# A nanobody interface with bacterial initiation factor IF-3

The target was bacterial translation initiation factor IF-3, possibly a single domain of it: MTIAKDMMVNDGIRARELRLIDQNGDQLGVKTKAEALKVAEQADLDVVLVAPKAKPPVARIMDYGKYRFEQQKKNVKLVKNKK

The starting nanobody was: EVQLVESGGGLVQPGGSLRLSCAASGRVSSLKTVGWFRQAPGQEREFVALIRWISGSTDYSDSAKGRFTISRDNAKNTVYLQMNSLKPEDTGVYFCAAMLRDFPSTIYWGQGTQVTVSS

Predicted complex (target, then binder):
Amino acid sequence: MTIAKDMMVNDGIRARELRLIDQNGDQLGVKTKAEALKVAEQADLDVVLVAPKAKPPVARIMDYGKYRFEQQKKNVKLVKNKK
Amino acid sequence: EVQLVESGGGLVQPGGSLRLSCAASGRVSSLKTVGWFRQAPGQEREFVALIRWISGSTDYSDSAKGRFTISRDNAKNTVYLQMNSLKPEDTGVYFCAAMLRDFPSTIYWGQGTQVTVSS
Repeated sequence: MTIAKDMMVNDGIRARELRLIDQNGDQLGVKTKAEALKVAEQADLDVVLVAPKAKPPVARIMDYGKYRFEQQKKNVKLVKNKK
Repeated sequence: EVQLVESGGGLVQPGGSLRLSCAASGRVSSLKTVGWFRQAPGQEREFVALIRWISGSTDYSDSAKGRFTISRDNAKNTVYLQMNSLKPEDTGVYFCAAMLRDFPSTIYWGQGTQVTVSS
């Protein structure tokens, strides 16, 4: 079940306003969700919640697809070691 | 959900070329990232290349740079991996992988296509 994680990325984010950090770690201030998505799309990146309980929630612009692909490599290694 | 079908694998001599295809069907309007992984027997599955569906921008592993090219055909919902200057080390099963914008927590995998580089 991955529905909770999907609520932390792009259109799944429910918050109307976000404190936005760009891909370089620079703070862009408080943006609406729509403004954050536009910034991410122009950079071919994604909006990802990193502090969902903050007020307003904090999100970072990052390449979520590449991040997820790189994680797949690690998961395969762990299965082998348990035998 | 999306279905991925790889093709184009085979036996080739060192220095040869192959072109792999990955045909996507189903929820293809939501494609975000599509790429290739490979796995040799007894080895970890390793990243080879990815293409970002909307922009067309790409990334490669160090072992793929300069020899492999990933590309896409939007009209056919198909991704390609052109493999040149193949080496025995490139032998393995090549898997297509995709992530959808709507369900970024799920990675969809194809069944794989065998590539064998041998004399």

In the starting complex, the binder's three variable loops (CDR1 to CDR3) and part of its framework lay against a target helix bearing Tyr64, Gly65, Lys66, Arg68, Phe69 and Gln72. The target's Asp6, Asp44, Asp46 and Asp63 flanked this face. Residues are numbered sequentially along each chain, without an antibody scheme, and every swap was made in the binder. All structures and binding changes were computed, and none was measured in the laboratory.

## The helical face and its flanking loops

The first mutant, G35S+A98L, enlarged two residues that only grazed the target's Phe69. Its predicted effect was to weaken binding greatly, and the starting design remained the running best. No reliable pose emerged, so the cause was unclear, though crowding near the ring was possible.

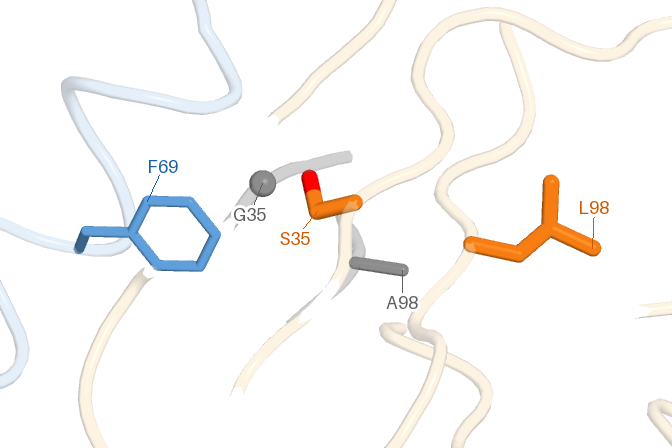
G35S+A98L beside the target's Phe69, with old side chains gray, new ones orange and target residues blue. The close-ups each come from a single predicted structure, whose polar contacts are dashed; the text counts only contacts that most of the models share.

In I54R+D59S+S105N, the binder's Ile54 had made no steady contact, Asp59 had paired with the target's Lys66 while lying near Asp63, and Ser105 had hydrogen-bonded to the target's Asp6 and Arg68. The modelled grip was tighter, and this mutant became the running best. In a shifted pose, Asn105 hydrogen-bonded to the target's Tyr64, Arg68 and Met7 backbone, while Arg54 merely brushed its Glu41 and Asp44. Ser59 still leaned on Lys66, and relief from repulsion by Asp63 may have outweighed the lost salt bridge.

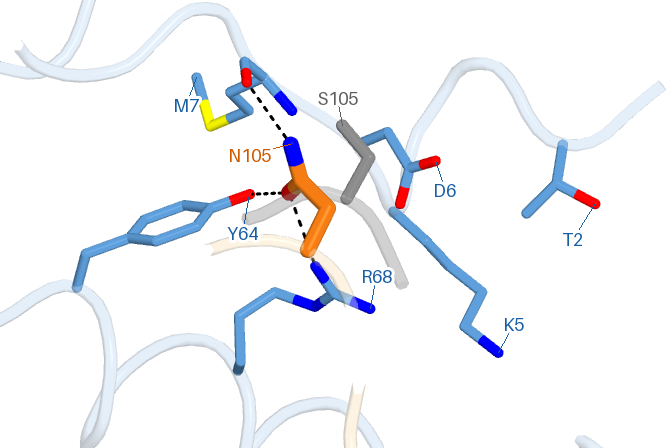
S105N among the target's Asp6, Met7, Tyr64 and Arg68.

K32H+M99L replaced a lysine salt-bridged to the target's Asp46 and a methionine resting on its Gly65, Arg68 and Phe69. Predicted binding strength was higher, and both swaps were carried forward. His32 hydrogen-bonded to Asp46, and Leu99 lay against Tyr64, Arg68 and Phe69. Leucine may have fitted the helix better, although neither swap was tested alone.

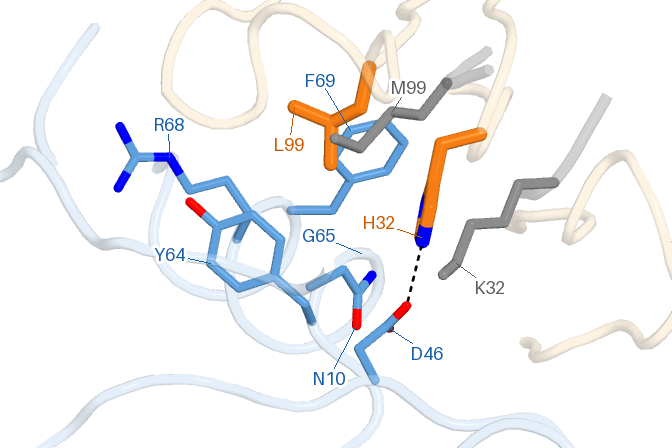
K32H+M99L with the target's Asp46, Tyr64, Arg68 and Phe69.

## CDR3 and the surface around Tyr64

T33M+A98V+N105D altered Thr33, which sat on the target's Gly65 and Phe69, Ala98 at the edge of that ring, and Asn105, which bonded to the target's Met7, Tyr64 and Arg68. The swaps were predicted to weaken binding sharply and were dropped. The complex could not be placed with confidence. Aspartate lacks asparagine's side-chain hydrogen-bond donor and may also have been repelled by the target's Asp6.

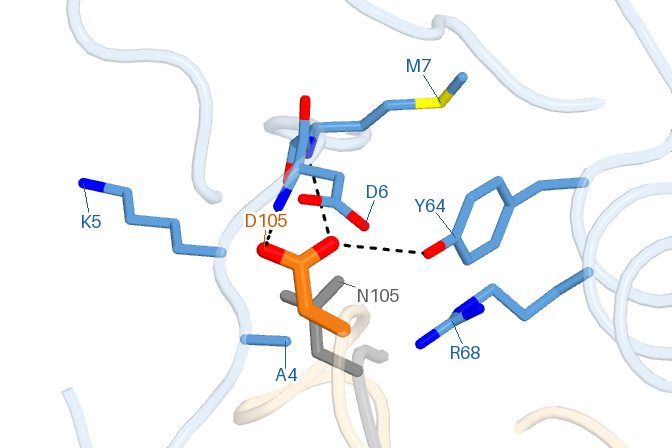
N105D near the target's Asp6, Met7, Tyr64 and Arg68.

T33L+S57A+P104W changed Thr33 again, along with Ser57, which skimmed the target's Asp44, and Pro104, which lay on its Val9 and Tyr64. The computed grip was far looser than that of the running best. No dependable pose was found, but losing proline's rigid ring could have unsettled CDR3.

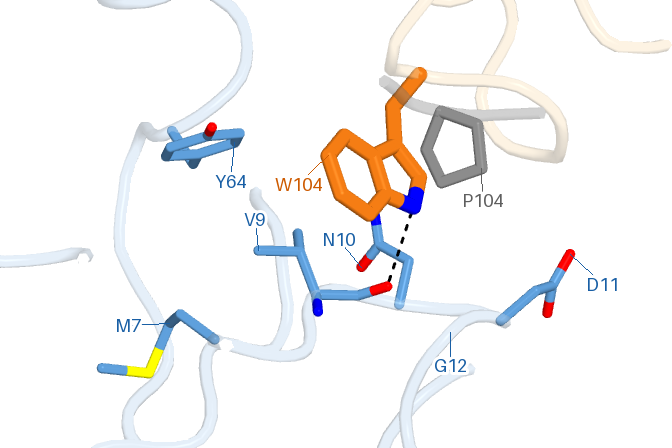
P104W beside the target's Val9 and Tyr64.

L99Y+P104I+N105H replaced three CDR3 residues that all touched the target's Tyr64. Predicted binding strength fell far below the running best. Again the pose was uncertain, so no single swap could be blamed, although rings at binder positions 99 and 105 may have fitted poorly.

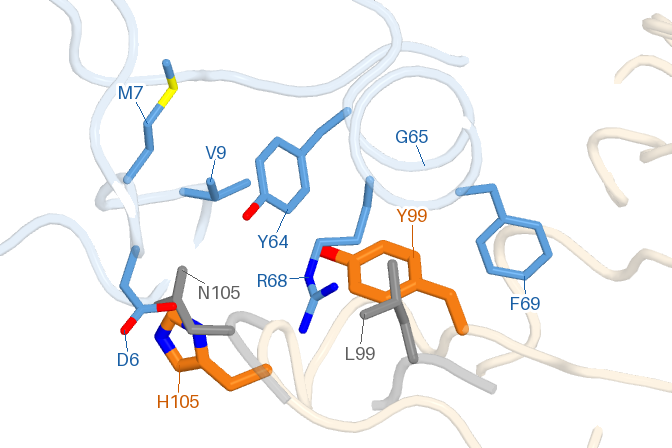
L99Y and N105H near the target's Asp6, Tyr64, Arg68 and Phe69.

S59D+P104L restored the aspartate where Ser59 met the target's Lys66 and replaced the proline on its Val9 and Tyr64. The predicted effect was weaker binding, and the pair was discarded. Leu104 kept the packing but lost the backbone hydrogen bond to Tyr64, while Asp59 regained both the Lys66 salt bridge and its proximity to Asp63. Either the missing bond or the like charges could have been responsible.

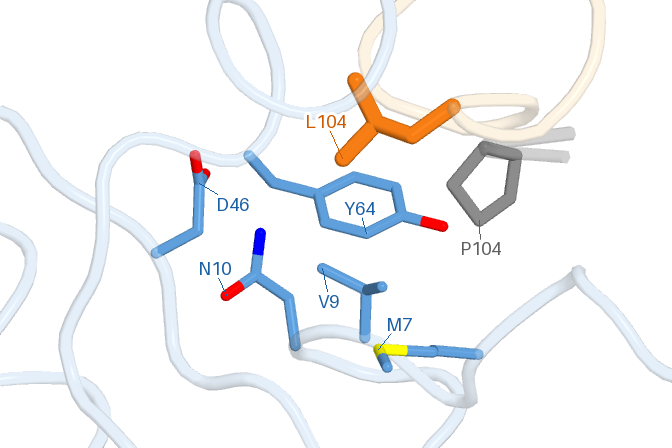
P104L against the target's Val9 and Tyr64.

## Contacts along the helix bearing Phe69

R52T+N105S+I107Y removed an arginine salt-bridged to the target's Asp44, Asp46 and Asp63, reverted Asn105, and replaced an isoleucine spanning the target's Arg68, Phe69 and Gln72. The modelled grip was much looser, and the running best stood. No credible pose remained. Serine at binder position 105 had been accommodated at the start, so suspicion fell more on the other swaps, especially the loss of charge facing the acidic cluster.

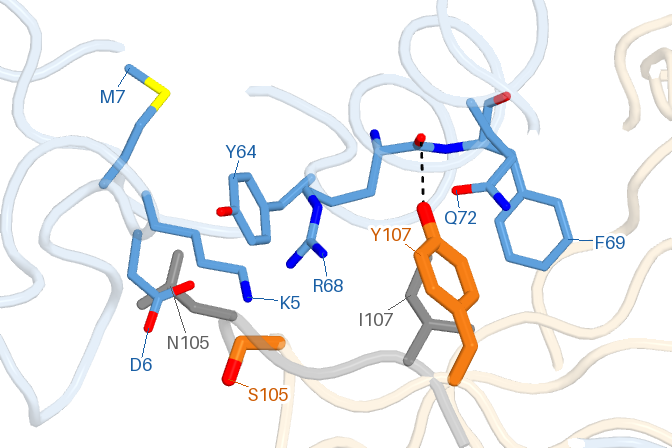
N105S and I107Y with the target's Asp6, Arg68, Phe69 and Gln72.

T33G+A97R+N105D changed two residues resting on the target's Phe69, together with the asparagine beside its Asp6. Binding strength was predicted to be far lower, and nothing was kept. The pose was unresolved. Glycine probably left a gap over the ring, and arginine may have been too large for alanine's place.

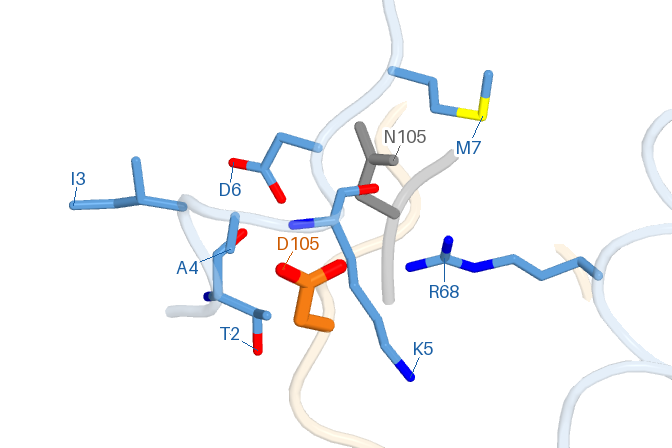
N105D superposed on the earlier pose, near the target's Asp6, Met7 and Arg68.

G35S+L99S+I107N put polar side chains at Gly35, which grazed the target's Phe69, and at Leu99 and Ile107, which both pressed on its Arg68 and Phe69. The swaps were predicted to weaken binding severely and were rejected. The binder shifted, none of the new residues held a steady contact, and its Thr33 and Phe37 also left Phe69. This suggested that the ring needed nonpolar cover.

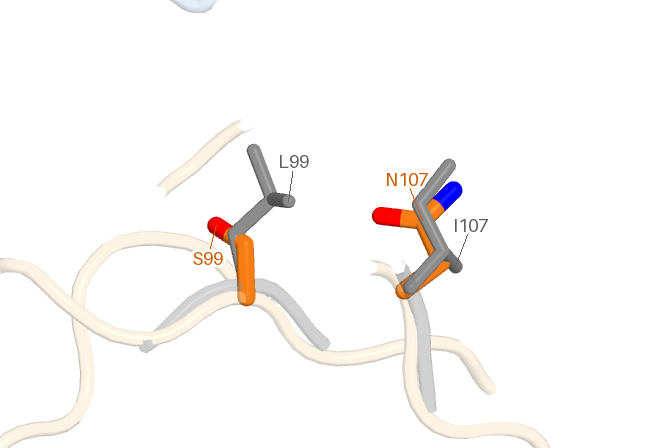
L99S and I107N, with the old binder superposed on the new pose and no target residues drawn.

T33N+P104K+I107L replaced the threonine on the target's Gly65 and Phe69, the proline on its Val9 and Tyr64, and the isoleucine reaching its Arg68. The computed grip was looser, leaving the running best unchanged. Asn33 kept threonine's contacts, but Leu107 no longer reached Arg68 and Lys104 found no steady partner. The binder's Phe103 took over Val9 and Tyr64, apparently without making up the loss.

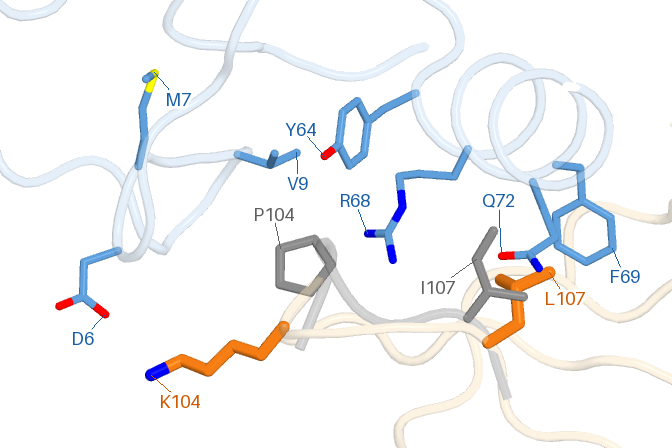
P104K and I107L with the target's Val9, Tyr64, Arg68 and Phe69.

S55I+P104S+I107N changed a serine hydrogen-bonded to the target's Asp44 and the same two nonpolar CDR3 contacts. Predicted binding strength was far lower, and the mutant was set aside. In a shifted pose, Ile55 lay against Asp44 without bonding to it, while Ser104 and Asn107 scarcely reached the helix. Polar side chains again seemed poor substitutes there.

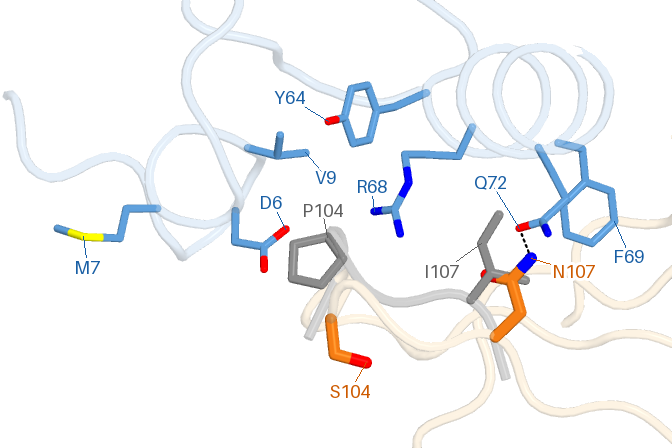
P104S and I107N near the target's Tyr64, Arg68, Phe69 and Gln72.

## CDR2 and the Asp44 loop

S55G+R101K+N105M replaced the serine bonded to the target's Asp44, an arginine with no steady partner, and the asparagine bonded to its Met7, Tyr64 and Arg68. The predicted effect was stronger binding, making this the running best. The backbones of the binder's Gly55, Gly56 and Ser57 now hydrogen-bonded to Asp44, perhaps because glycine let the turn close around the carboxylate. Met105 covered the target's Val9 and Tyr64 and kept the backbone bond to Arg68, while Lys101 remained unengaged. The gain could not be assigned to one swap.

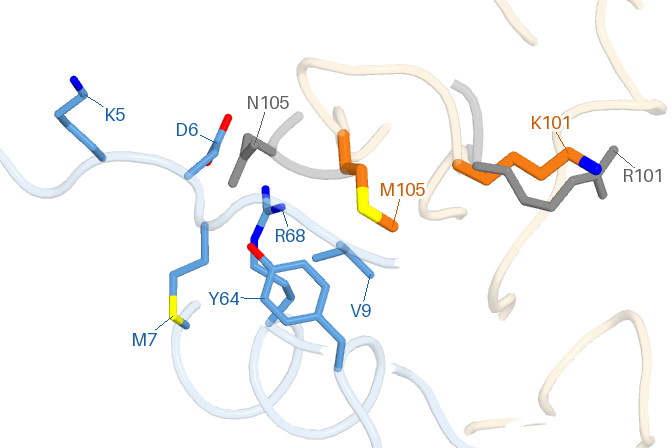
R101K and N105M with the target's Asp6, Val9, Tyr64 and Arg68.

L50A+G55L+S59E altered Leu50, which lay across the target's Lys66 and Phe69, Gly55 at its Asp44, and Ser59 on its Lys66. The modelled grip was looser, and the swaps were dropped. Ala50 reached only Phe69, and the binder lost its backbone bonds to Asp44 from positions 55 and 56. Glu59 paired with Lys66 but sat near Asp63, probably incurring the same repulsion as aspartate.

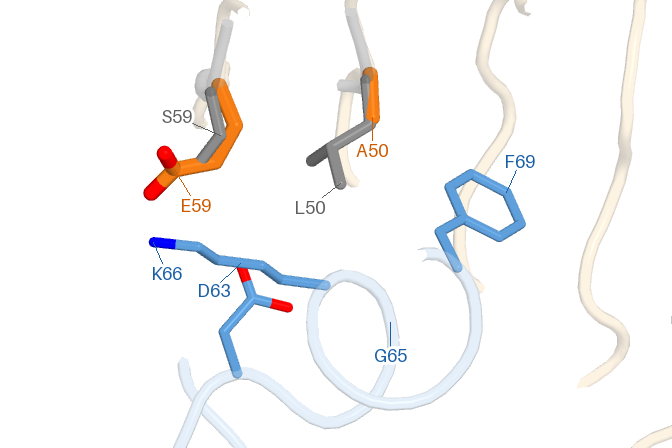
L50A and S59E beside the target's Asp63, Lys66 and Phe69.

L50I+L99I exchanged two leucines for their isomer, one on the target's Lys66 and Phe69, the other by then on its Arg68. Predicted binding strength was lower, so both leucines stayed. Ile50 kept its partners and Ile99 moved to Gly65 and Phe69, but the binder's Thr33, Phe37 and Phe47 each lost a helix contact. Branching nearer the backbone may have disturbed the fit.

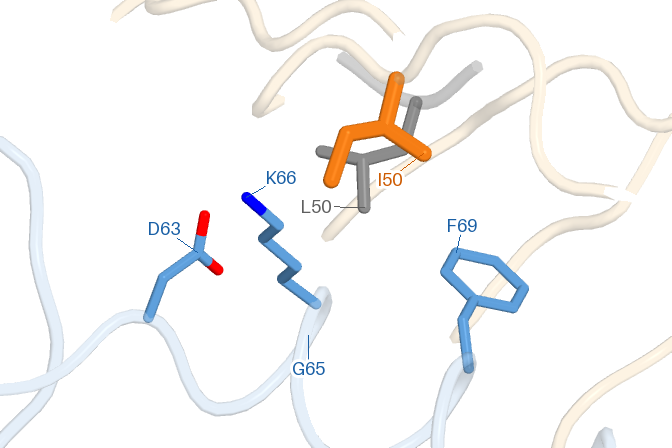
L50I against the target's Lys66 and Phe69.

G55D+S57K replaced two residues hydrogen-bonded to the target's Asp44. The pair was predicted to weaken binding greatly and was not kept. Asp55 put a like charge beside Asp44, Lys57 made no lasting contact, and the binder's Arg52 lost its hold on the target's Leu45 and Asp46. Repulsion plausibly disrupted the whole turn.

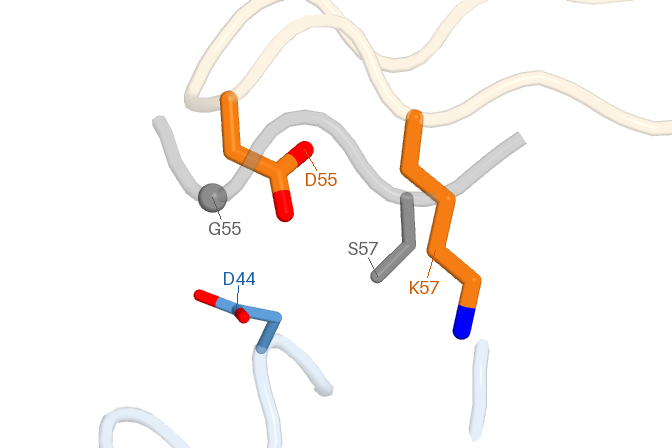
G55D+S57K beside the target's Asp44.

## CDR1 opposite Gly65

T33E+G35M changed the threonine on the target's Gly65 and Phe69 and the glycine skimming that ring. The computed grip was looser, and the running best held. Glu33 bonded to the Gly65 backbone but approached the target's Asp63, while Met35 settled on Gly65. The pose shifted, taking the binder's Phe47 and Leu50 off Phe69, so repulsion and added bulk may both have contributed.

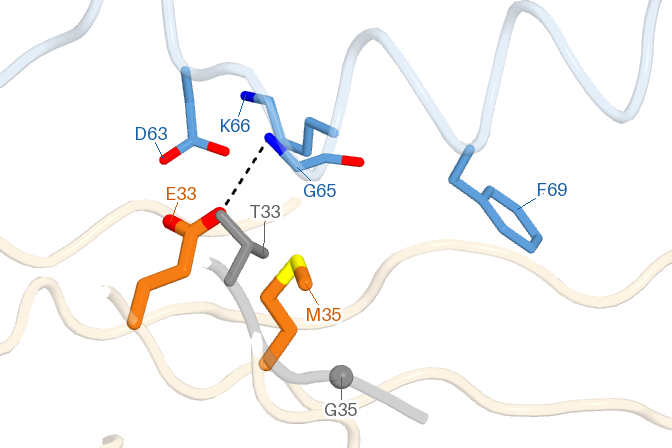
T33E+G35M with the target's Asp63, Gly65 and Phe69.

T33D+G56R+S59G replaced that threonine, a glycine bonded to the target's Asp44, and the serine on its Lys66. Predicted binding strength was lower, and the mutant was discarded. Arg56 preserved the backbone bond, but Gly59 lost Lys66, and Asp33 left Phe69 and lay near Asp63. An acid again appeared ill suited to this position.

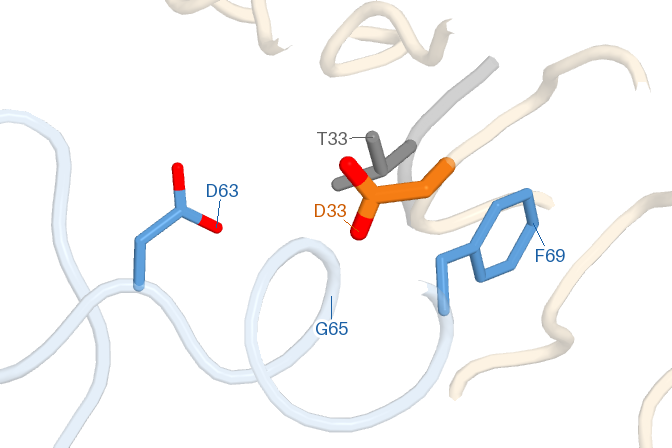
T33D near the target's Asp63, Gly65 and Phe69.

## What the target wants from a binder

The best design overall carried K32H+I54R+S55G+D59S+M99L+R101K+S105M. It had a confidently modelled interface and was predicted to bind far more strongly than the start: EVQLVESGGGLVQPGGSLRLSCAASGRVSSLHTVGWFRQAPGQEREFVALIRWRGGSTSYSDSAKGRFTISRDNAKNTVYLQMNSLKPEDTGVYFCAALLKDFPMTIYWGQGTQVTVSS

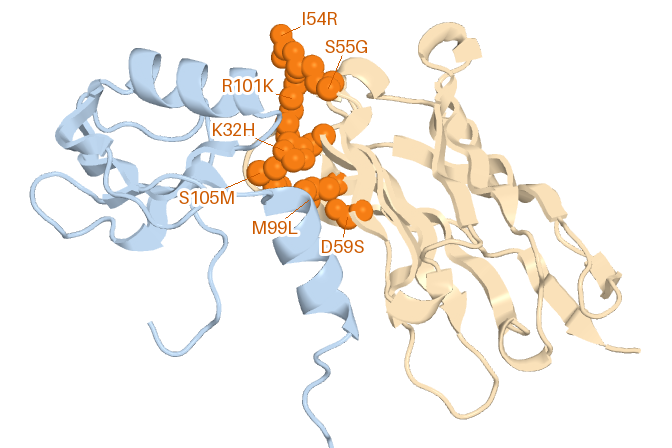
The final complex, with the target pale blue, the binder pale orange and side chains that differ from the start as orange spheres.

The predictions favored close, largely nonpolar cover of the target's Phe69 and its helix, supplied by the binder's Thr33, Phe37, Phe47, Leu50, Ala97, Leu99, Ile107 and Trp109. At the acidic cluster, they favored Arg52 bridging the target's Asp44, Asp46 and Asp63, His32 bonding to Asp46, and a glycine-rich turn at binder positions 55 to 57 offering its backbone to Asp44. Neutral serine suited binder position 59, and methionine at 105 covered the target's Val9 and Tyr64.

They disfavored acids at binder positions 33, 55, 59 and 105, each near a target aspartate, as well as bulky residues at 55 and serine or asparagine in place of Leu99 or Ile107. Every mutant that replaced the binder's Thr33, Gly35, Ala98, Pro104 or Ile107 was predicted to bind less well. Because swaps were always made together, these preferences remained inferences from combinations.